The target is a barstar (barnase inhibitor) domain-containing protein from bacteria. Barstar itself is known for shutting down the ribonuclease barnase.

Target sequence: MENIKIIRDKSDLEGTCYVELSLGKYRGKHWEETSLFFEEETFGFIEMIFERNIPDYDHYSMNDADSESWYKVIAELKELEVLLKSATDFGEIVDKVGFVFGGTRDYFQNHFQLSKEQLQKMVSELAEWAEVNIVKHGHIAILGI

The binder is a minibinder of 83 residues, and this is the sequence it starts from.

Starting binder: GYEEKVRRGETLLRSKIYDRVRLIMESLLRDEDIDVDDLDVDVDVEYDEDKDVFNVNITVRVGGEVMKDRMSVDADYIVRDLV

Folding the sequences together gives this model.
Amino acid sequence: MENIKIIRDKSDLEGTCYVELSLGKYRGKHWEETSLFFEEETFGFIEMIFERNIPDYDHYSMNDADSESWYKVIAELKELEVLLKSATDFGEIVDKVGFVFGGTRDYFQNHFQLSKEQLQKMVSELAEWAEVNIVKHGHIAILGI
Amino acid sequence: GYEEKVRRGETLLRSKIYDRVRLIMESLLRDEDIDVDDLDVDVDVEYDEDKDVFNVNITVRVGGEVMKDRMSVDADYIVRDLV
């Protein structure tokens, strides 16, 4: 995985295998202008945080998550950001980040400094976006794959 | 055992990806006023025992146009969430 980032422009999507964060509850709409998008491998790095904090979370479903759940997610994202800032080797973070493939884990480990900086930036951006939007919309849905 | 979870995982993955791809494409086609009856989605999931991964091939046909997408997922990542 060479580019750990949030995709913000739906015109950049090149297929159907993206996780979408959609403002409000799911209403049957996909690829909305205000949504955030993640490649599966990218979202996989942080998906355990969502699994832990969203009741009945399902990777393959549309998950309506309320502000209570999202404040817990945001808190854990911020904890992960702090960990990533201080980590000097892969062993310090390996139990706090998810890896969809073995190749994804190997790449992250072999390019640790770049990968952790990219993930830290992504996590920071997501936490800030979610804080603003959860106040305004009360829900942010996770539309899985 | 693990082998049974792999079989369940394959079936679940195929069904979930098919449903998701269909929902996405139907939403996009309706936004463009394209008839969703022209949409055909095929999802093929194959377990690679040597690599312990699911290989997923997605084919989307809209009229005469064909779009393909592929992904691979570690089977352990899928099956560890099965009860």
């Amino acid at each position: 995985m060479e580019n750990i980032k949030i995709i913000r422009d739906k015109s950049d999507l090149e297929g159907t295998c993206y996780v979408e964060l959609s403002l409000g509850k799911y209403r049957g709409k996909h690829w909305e202008e205000t949504s955030l998008f993640f490649e599966e491998e990218t979202f996989g790095f942080i998906e355990m945080i969502f699994e832990r904090n969203i009741p009945d979370y399902d990777h393959y479903s549309m998950n309506d998550a309320d502000s209570e759940s999202w404040y817990k997610v945001i808190a854990e994202l911020k904890e992960l950001e702090v960990l990533l800032k201080s980590a000097t080797d892969f062993g310090e973070i390996v139990d706090k980040v998810g890896f969809v493939f073995g190749g994804t884990r190997d790449y992250f480990q072999n390019h640790f400094q770049l990968s952790k900086e990219q993930l830290q930036k992504m996590v920071s951006e997501l936490a800030e976006w979610a804080e603003v939007n959860i106040v305004k919309h009360g829900h942010i849905a996770i539309l899985g794959i | 055992g693990y082998e049974e979870k792999v079989r369940r995982g394959e079936t679940l993955l195929r069904s979930k990806i098919y449903d998701r791809v269909r929902l996405i494409m139907e939403s996009l086609l309706r936004d463009e006023d394209i008839d969703v009856d022209d949409l055909d989605v095929d999802v093929d999931v194959e377990y690679d025992e040597d690599k312990d991964v699911f290989n997923v091939n997605i084919t989307v046909r809209v009229g005469g146009e064909v779009m393909k997408d592929r992904m691979s997922v570690d089977a352990d990542y899928i099956v560890r969430d099965l009860v």

Everything here is computed, not measured: a model predicts each complex, and the changes in binding are its estimates from those predicted interfaces.

The site on the target is mixed in character. Helices supply four acids, Glu40, Glu41, Glu47 and Glu51. Loops bring Asp58, the aromatics His30, Trp31, Tyr60 and Phe101, and small residues such as Gly15, Thr16, Cys17, Gly102 and Gly144. Met62, on a strand, and Ile145, in a loop, add greasy surface.

The starting binder meets this site with its first helix, its third strand and its second helix. On helix 1, Leu13 and Lys16 lie against target Tyr60, and Lys16 also forms a salt bridge with target Asp58. Further along, Ile24 and Leu28 reach target Trp31. Strand 3 runs past the target's Cys17 and Phe101, and Tyr77 on helix 2 hydrogen-bonds to target Glu47.

## Round 1: leucine 13 to glycine

Leu13 sits on helix 1 of the binder, where its side chain rests against target Tyr60. Glycine removes that side chain altogether. The variant draws level with the template, which stays as it is. Gly13 has no lasting contact with the target, but the neighboring binder residue Leu12 now leans on Tyr60. One greasy side chain probably stands in for the other.

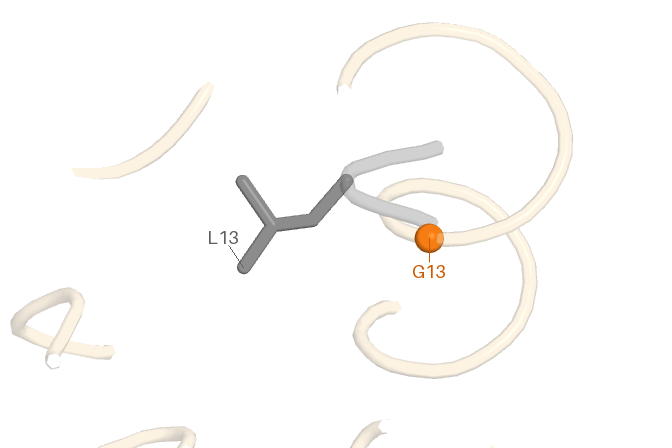
Leucine 13 to glycine, with the old side chain gray, the new residue orange and the target blue; the old binder is laid onto the new pose, and no target residue is close enough to be drawn. Dashes in these pictures mark polar contacts in a single prediction; the text counts only contacts that most of the models share.

## Round 2: leucine 28 to phenylalanine

Leu28, further along helix 1, covers target Trp31. The mutation to phenylalanine keeps the position greasy but makes it larger and aromatic. In the prediction it comes out neither ahead nor behind, so the template is unchanged. Phe28 touches both His30 and Trp31 of the target, and binder Ser72 gains a backbone-to-backbone hydrogen bond with Gly102. Against that, Lys16 loses its salt bridge with Asp58 and Ser27 lets go of His30. The gains and losses plausibly cancel.

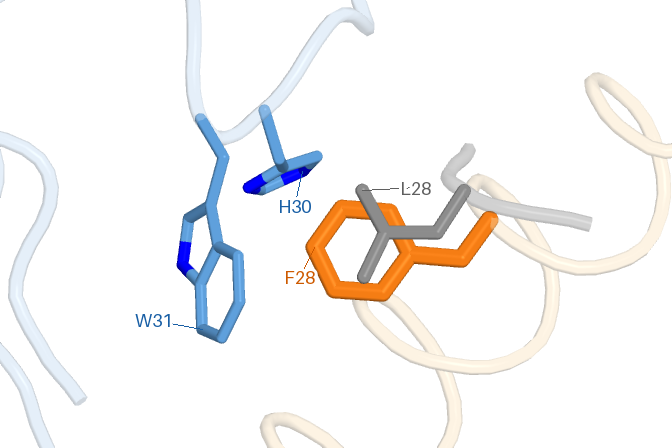
Leucine 28 to phenylalanine, with target residues His30 and Trp31.

## Round 3: aspartate 74 to isoleucine

Asp74 is on strand 3. It lies against target Phe101, and its side chain hydrogen-bonds to the backbone of target Gly102. Isoleucine trades this acid for a greasy, branched side chain. The model ranks the two designs about the same, and the template carries on. Ile74 contacts Val100 and Phe101 of the target but gives up the bond to Gly102, while binder Tyr77 loses its hydrogen bond to Glu47. Extra greasy contact may be making up for the lost polar ones.

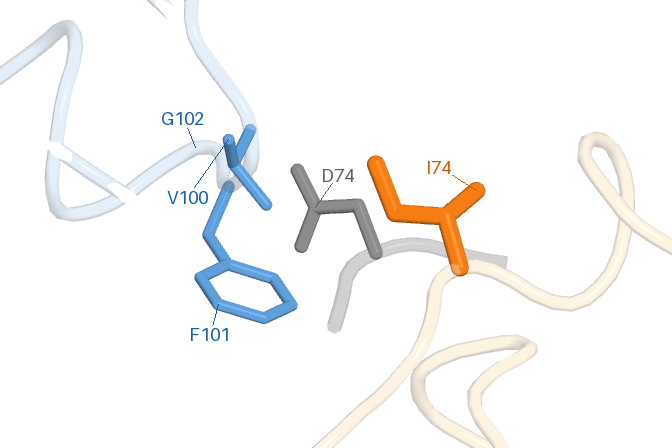
Aspartate 74 to isoleucine, with target residues Val100, Phe101 and Gly102.

## Round 4: lysine 16 to tyrosine

Lys16 does two jobs from helix 1: its charge pairs with target Asp58, and its chain lies along target Tyr60. Tyrosine is bulky and aromatic, and carries no positive charge. This variant ranks worse, and the template is kept. The model cannot place the complex with any certainty, so there are no new contacts to interpret. Losing the positive charge opposite Asp58 is a reasonable suspect, but no more than that.

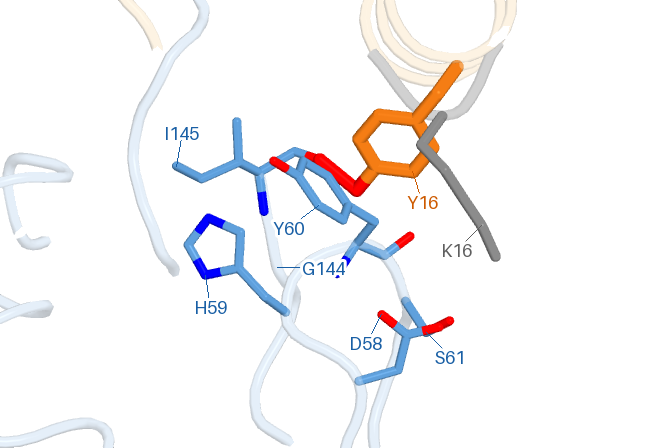
Lysine 16 to tyrosine, with target residues Asp58, His59, Tyr60, Ser61, Gly144 and Ile145.

## Round 5: lysine 16 to glutamate

The same lysine, with the same partners in target Asp58 and Tyr60, is now replaced by glutamate, which reverses its charge. By the model, the result is less likely to bind than the template, which again stays. Here too the predicted pose is unreliable, and the contacts cannot tell us why. The simplest inference is that an acid facing Asp58 puts two negative charges near each other.

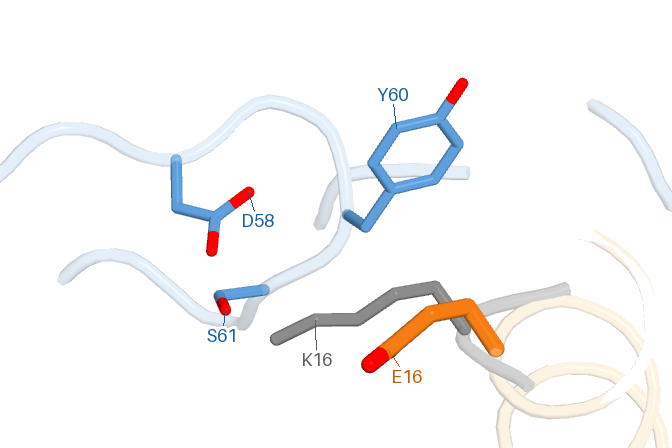
Lysine 16 to glutamate, with target residues Asp58, Tyr60 and Ser61.

## Round 6: arginine 20 to lysine

Arg20, in the middle of helix 1, is a busy residue. Its side chain hydrogen-bonds to the backbone of target Tyr60 and Gly144, and it lies against Ser61, Met62, Gly144 and Ile145. Lysine keeps the positive charge on a slimmer side chain. The outcome is a tie, and the template does not change. Lys20 holds on to Gly144 and Ile145 and bonds to the backbone of target Tyr18 instead of Tyr60. Around it, binder Tyr77 picks up His59, while Lys16 loses its salt bridge with Asp58. Keeping the same charge and much of the same contact may explain why so little changes.

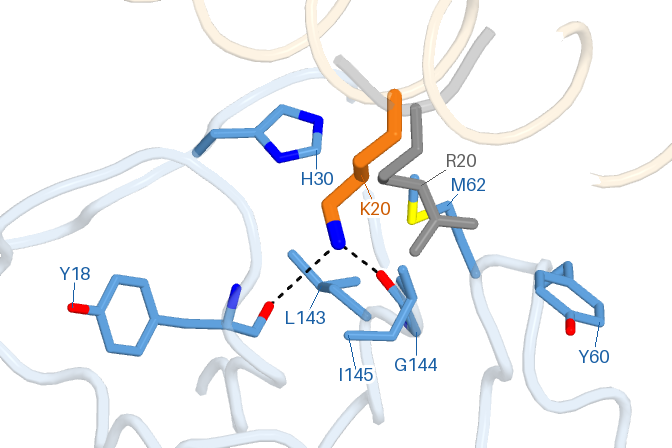
Arginine 20 to lysine, with target residues Tyr18, His30, Tyr60, Met62, Leu143, Gly144 and Ile145.

## Round 7: arginine 20 to glutamine

Position 20 changes again, from the same arginine with the same contacts around Tyr60, Gly144 and Ile145 of the target. Glutamine is shorter and uncharged but still polar. This one comes out far ahead in the prediction and becomes the new template. Gln20 rests against Tyr60, Ser61 and Ile145, and its side chain still hydrogen-bonds to the backbone of Gly144. Nearby on the binder, Ile24 reaches Ile145 and Met25 reaches Thr16. None of the target residues that Arg20 touched is an acid, so a neutral polar side chain probably suits this spot better than a charged one.

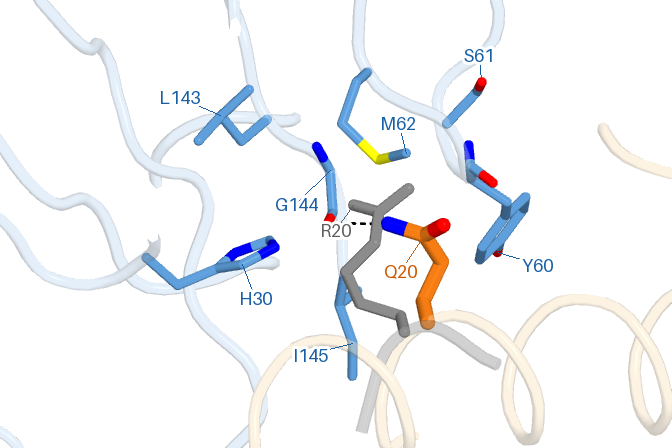
Arginine 20 to glutamine, with target residues His30, Tyr60, Ser61, Met62, Leu143, Gly144 and Ile145.

## Round 8: isoleucine 17 to aspartate

Ile17 is on helix 1, and in the template it sits against target Tyr60. Aspartate puts a short, charged side chain in its place. The variant ranks far worse and is dropped. The model offers no trustworthy pose for it, so its contacts say nothing. A charge set against the aromatic face of a tyrosine, where a greasy side chain had been, is the likely trouble.

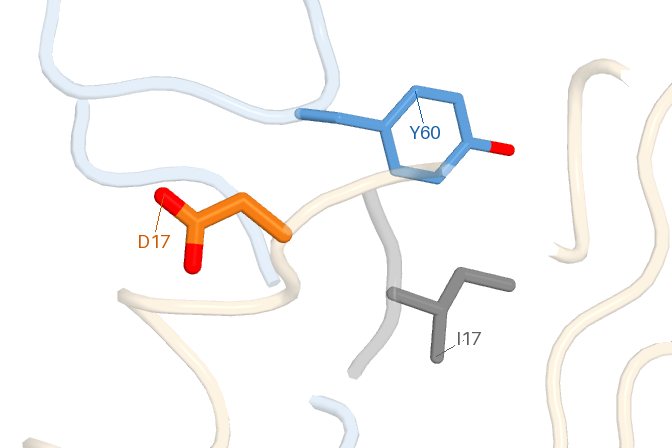
Isoleucine 17 to aspartate, with the variant laid onto the earlier design's pose and target residue Tyr60 drawn.

## Round 9: isoleucine 17 to valine

This is a much gentler mutation at the same place: valine is also greasy and branched, only slightly smaller than the isoleucine that touches target Tyr60. The model sees no real difference, and the template remains. Val17 keeps the contact with Tyr60, and binder residues Met67 and Ile78 settle against Gly15 and Tyr60. What seems to count here is greasy character, with a little room in size.

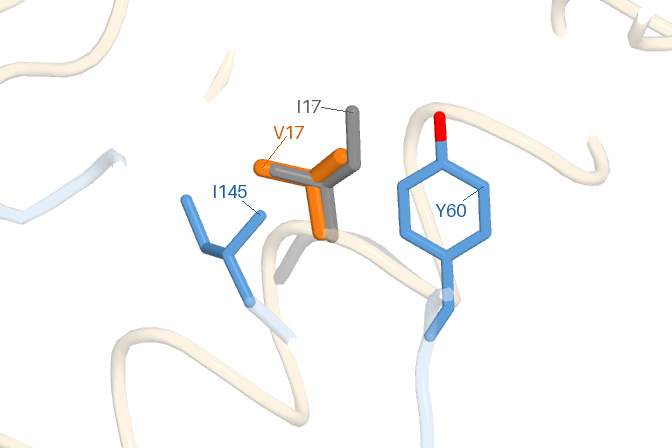
Isoleucine 17 to valine, with target residues Tyr60 and Ile145.

## Round 10: methionine 71 to histidine

Met71 lies on strand 3, where in the template it contacts target Cys17. Histidine swaps a flexible greasy chain for an aromatic ring that can also hydrogen-bond. The model makes this variant more likely to bind, and it takes over as the template, with Gln20 still in place. His71 forms a hydrogen bond with target Glu40 and rests against both Glu40 and Phe101. Ile78 on the binder also gains Tyr60, though Ile24 loses Ile145 and Asp69 loses a hydrogen bond to Thr16. A polar aromatic ring plausibly suits a spot between an acid and a phenylalanine.

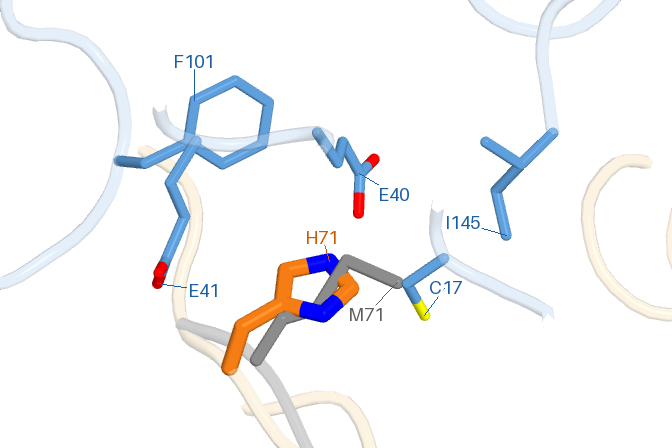
Methionine 71 to histidine, with target residues Cys17, Glu40, Glu41, Phe101 and Ile145.

## Round 11: tyrosine 77 to threonine

Tyr77 is on the binder's second helix. In the template it hydrogen-bonds to target Glu51 and lies against target Val100. Threonine keeps a hydroxyl but loses the ring and most of the reach. The design falls far behind in the prediction, and the template holds. Thr77 finds no lasting contact on the target, and His71 and Val73 on the binder both come away from Phe101. The likely reason is size: threonine is too small to replace what the tyrosine did.

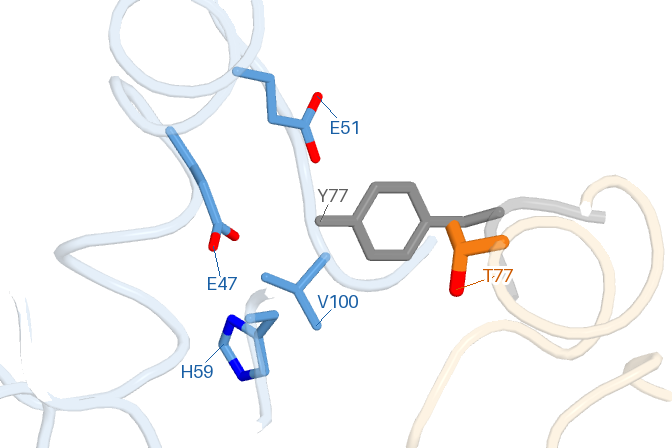
Tyrosine 77 to threonine, with target residues Glu47, Glu51, His59 and Val100.

## Round 12: arginine 80 to aspartate

Arg80, one turn further along helix 2, makes a salt bridge with target Glu51. Aspartate reverses the charge. The model now rates binding as far less likely, so the template stays. Asp80 has no stable partner on the target, and binder residue Met25 loses its contact with Thr16. With an acid on the binder facing a region that holds Glu51, attraction has probably given way to repulsion.

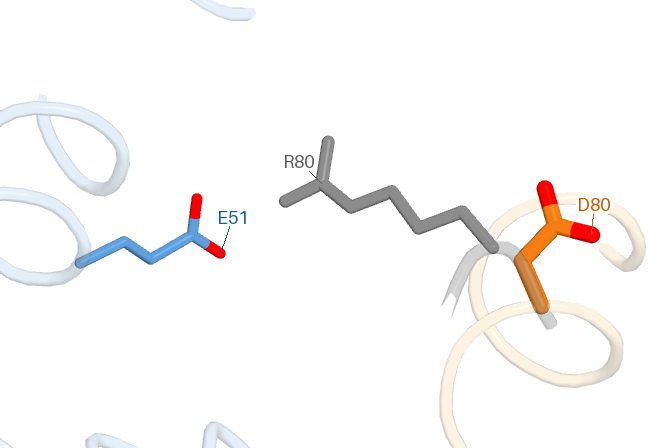
Arginine 80 to aspartate, with target residue Glu51.

## Round 13: lysine 16 to histidine

Lys16 comes up again, still bridging to target Asp58 and lying along target Tyr60. Histidine is aromatic and polar, and much less reliably charged than lysine. It ranks far worse than the template, which is retained. This time the pose can be read. His16 keeps Tyr60 and adds Ile145, including a hydrogen bond to that residue's backbone, but the salt bridge with Asp58 is gone. Leu13, Ile17 and Gln20 of the binder all lose their hold on Tyr60 as well. The new contacts evidently do not make up for the missing charge pair and the disturbed neighbors.

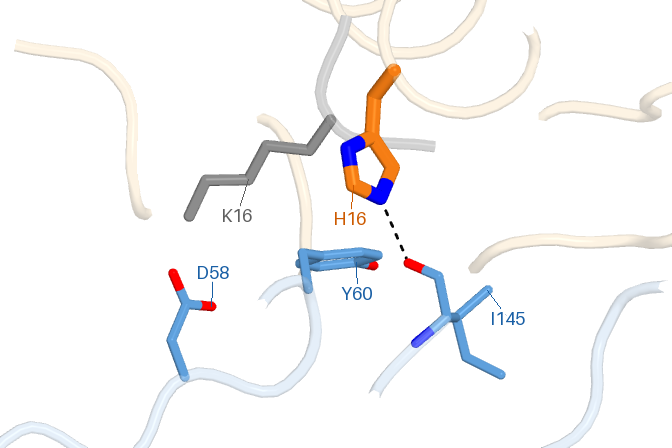
Lysine 16 to histidine, with target residues Asp58, Tyr60 and Ile145.

## Round 14: glutamine 20 to leucine

Gln20 now touches Tyr60, Ser61 and Ile145 of the target and hydrogen-bonds to the backbone of Gly144. Leucine is similar in size but purely greasy. The variant comes out far behind, and the template is unchanged. Leu20 does lie against Tyr60, Met62 and Ile145, yet it cannot make the bond to Gly144. Losing that polar contact is the probable cost, and added greasy contact does not repay it.

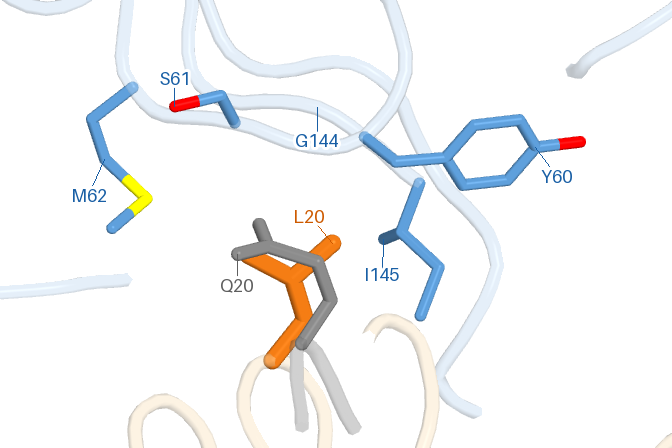
Glutamine 20 to leucine, with target residues Tyr60, Ser61, Met62, Gly144 and Ile145.

## Round 15: leucine 23 to glutamate

Leu23 on helix 1 sits against target Met62, one greasy side chain on another. Glutamate brings in a negative charge. By the model, this design is far less likely to bind, and the template carries forward. Glu23 does find a hydrogen bond to target Tyr26, but the contact with Met62 is lost. A charged group is a poor match for a methionine, and the single new bond seems not to compensate.

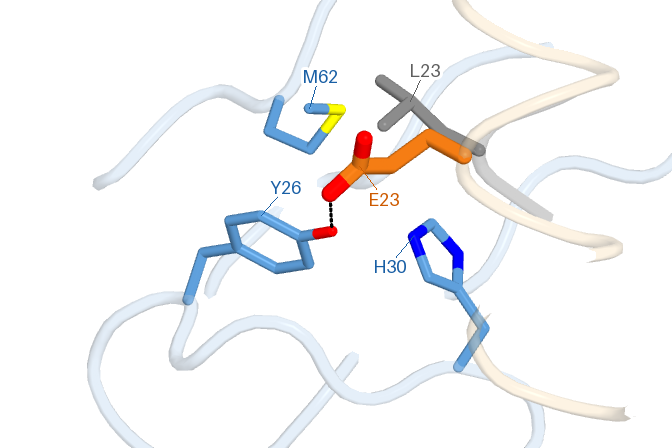
Leucine 23 to glutamate, with target residues Tyr26, His30 and Met62.

## Round 16: arginine 30 to glutamate

Arg30 is near the end of helix 1, and its side chain hydrogen-bonds to the backbone of target Gly28. Glutamate reverses the charge. The two designs rank about equally, so the template stays put. Glu30 has no lasting contact of its own, while binder Asp69 gains a hydrogen bond to Thr16. The arginine's one bond to Gly28 appears to add little.

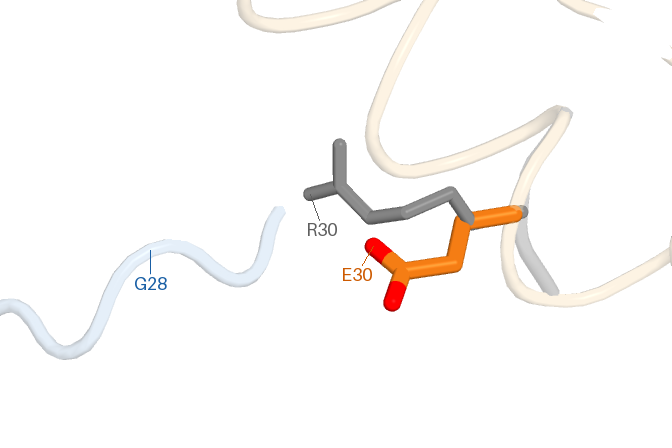
Arginine 30 to glutamate, with target residue Gly28.

## Round 17: arginine 80 to glutamine

The arginine that bridges to target Glu51 is replaced once more, this time by glutamine, which is polar but neutral. The model places it far below the template, which does not change. Gln80 makes no stable contact with the target, and elsewhere on the binder Gln20 loses Ser61 and Met25 loses Thr16. Since no negative charge has been added, losing the positive one appears to be damaging in itself.

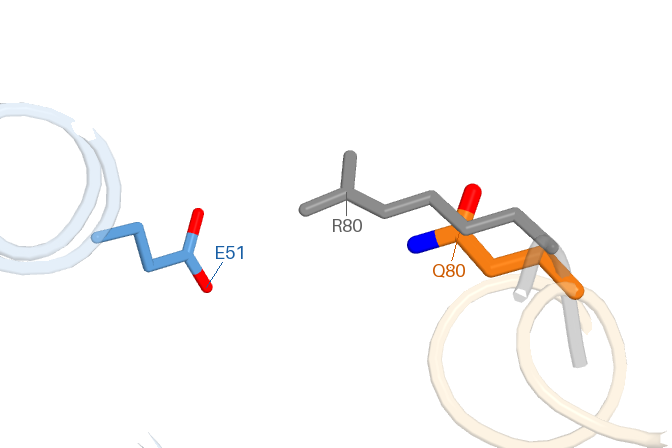
Arginine 80 to glutamine, with target residue Glu51.

## Round 18: tyrosine 77 to glutamate

Tyr77, with its hydrogen bond to target Glu51 and its contact with target Val100, now gives way to glutamate. The prediction turns sharply against the design, and the template is kept. Glu77 ends up close to target Glu40 and Glu47, which carry the same negative charge. Repulsion is the natural inference, on top of the lost aromatic ring.

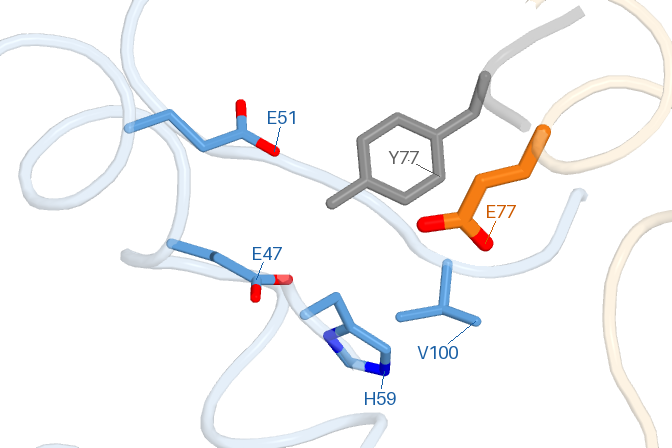
Tyrosine 77 to glutamate, with target residues Glu47, Glu51, His59 and Val100.

## What this target wants from a binder

The best design is the starting binder with two mutations, arginine 20 to glutamine and methionine 71 to histidine. It ranks far better than the start, by the model.

Final binder: GYEEKVRRGETLLRSKIYDQVRLIMESLLRDEDIDVDDLDVDVDVEYDEDKDVFNVNITVRVGGEVMKDRHSVDADYIVRDLV

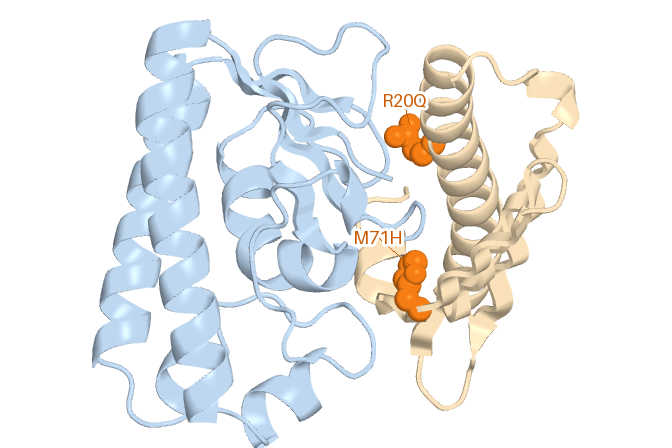
The whole final complex, with the target pale blue, the binder pale orange and the side chains that differ from the start as orange spheres.

The predictions favor a binder whose charges answer the target's acids. On helix 2, Arg80 faces Glu51, and both a neutral and an acidic replacement rank far worse. On helix 1, Lys16 faces Asp58, and tyrosine, glutamate and histidine all lose ground there. The salt bridge itself is not the whole story, because it vanishes from two predicted poses that rank level with their template.

Around Tyr60 and Met62 of the target, helix 1 needs greasy side chains. Position 17 accepts valine as readily as isoleucine but not aspartate, and position 23 does badly with glutamate. Position 20 is different. It does best with glutamine, which is neutral and polar; arginine and lysine trail well behind, and leucine fails even though it touches much of the same surface.

Position 77 favors tyrosine, which combines an aromatic ring with a hydrogen bond to an acid; threonine is too small, and glutamate has the wrong charge. Histidine at 71 looks helpful between Glu40 and Phe101, though it is the only replacement tried there, and only with Gln20 already present.

Other positions are more forgiving. Leu13, Leu28, Asp74 and Arg30 each take a drastic or moderate mutation with little predicted effect, so contact alone does not show that a residue matters. The main thing to avoid is a new acid on the binder at positions 16, 17, 23, 77 or 80, where it meets either the target's own acids or its greasy surface.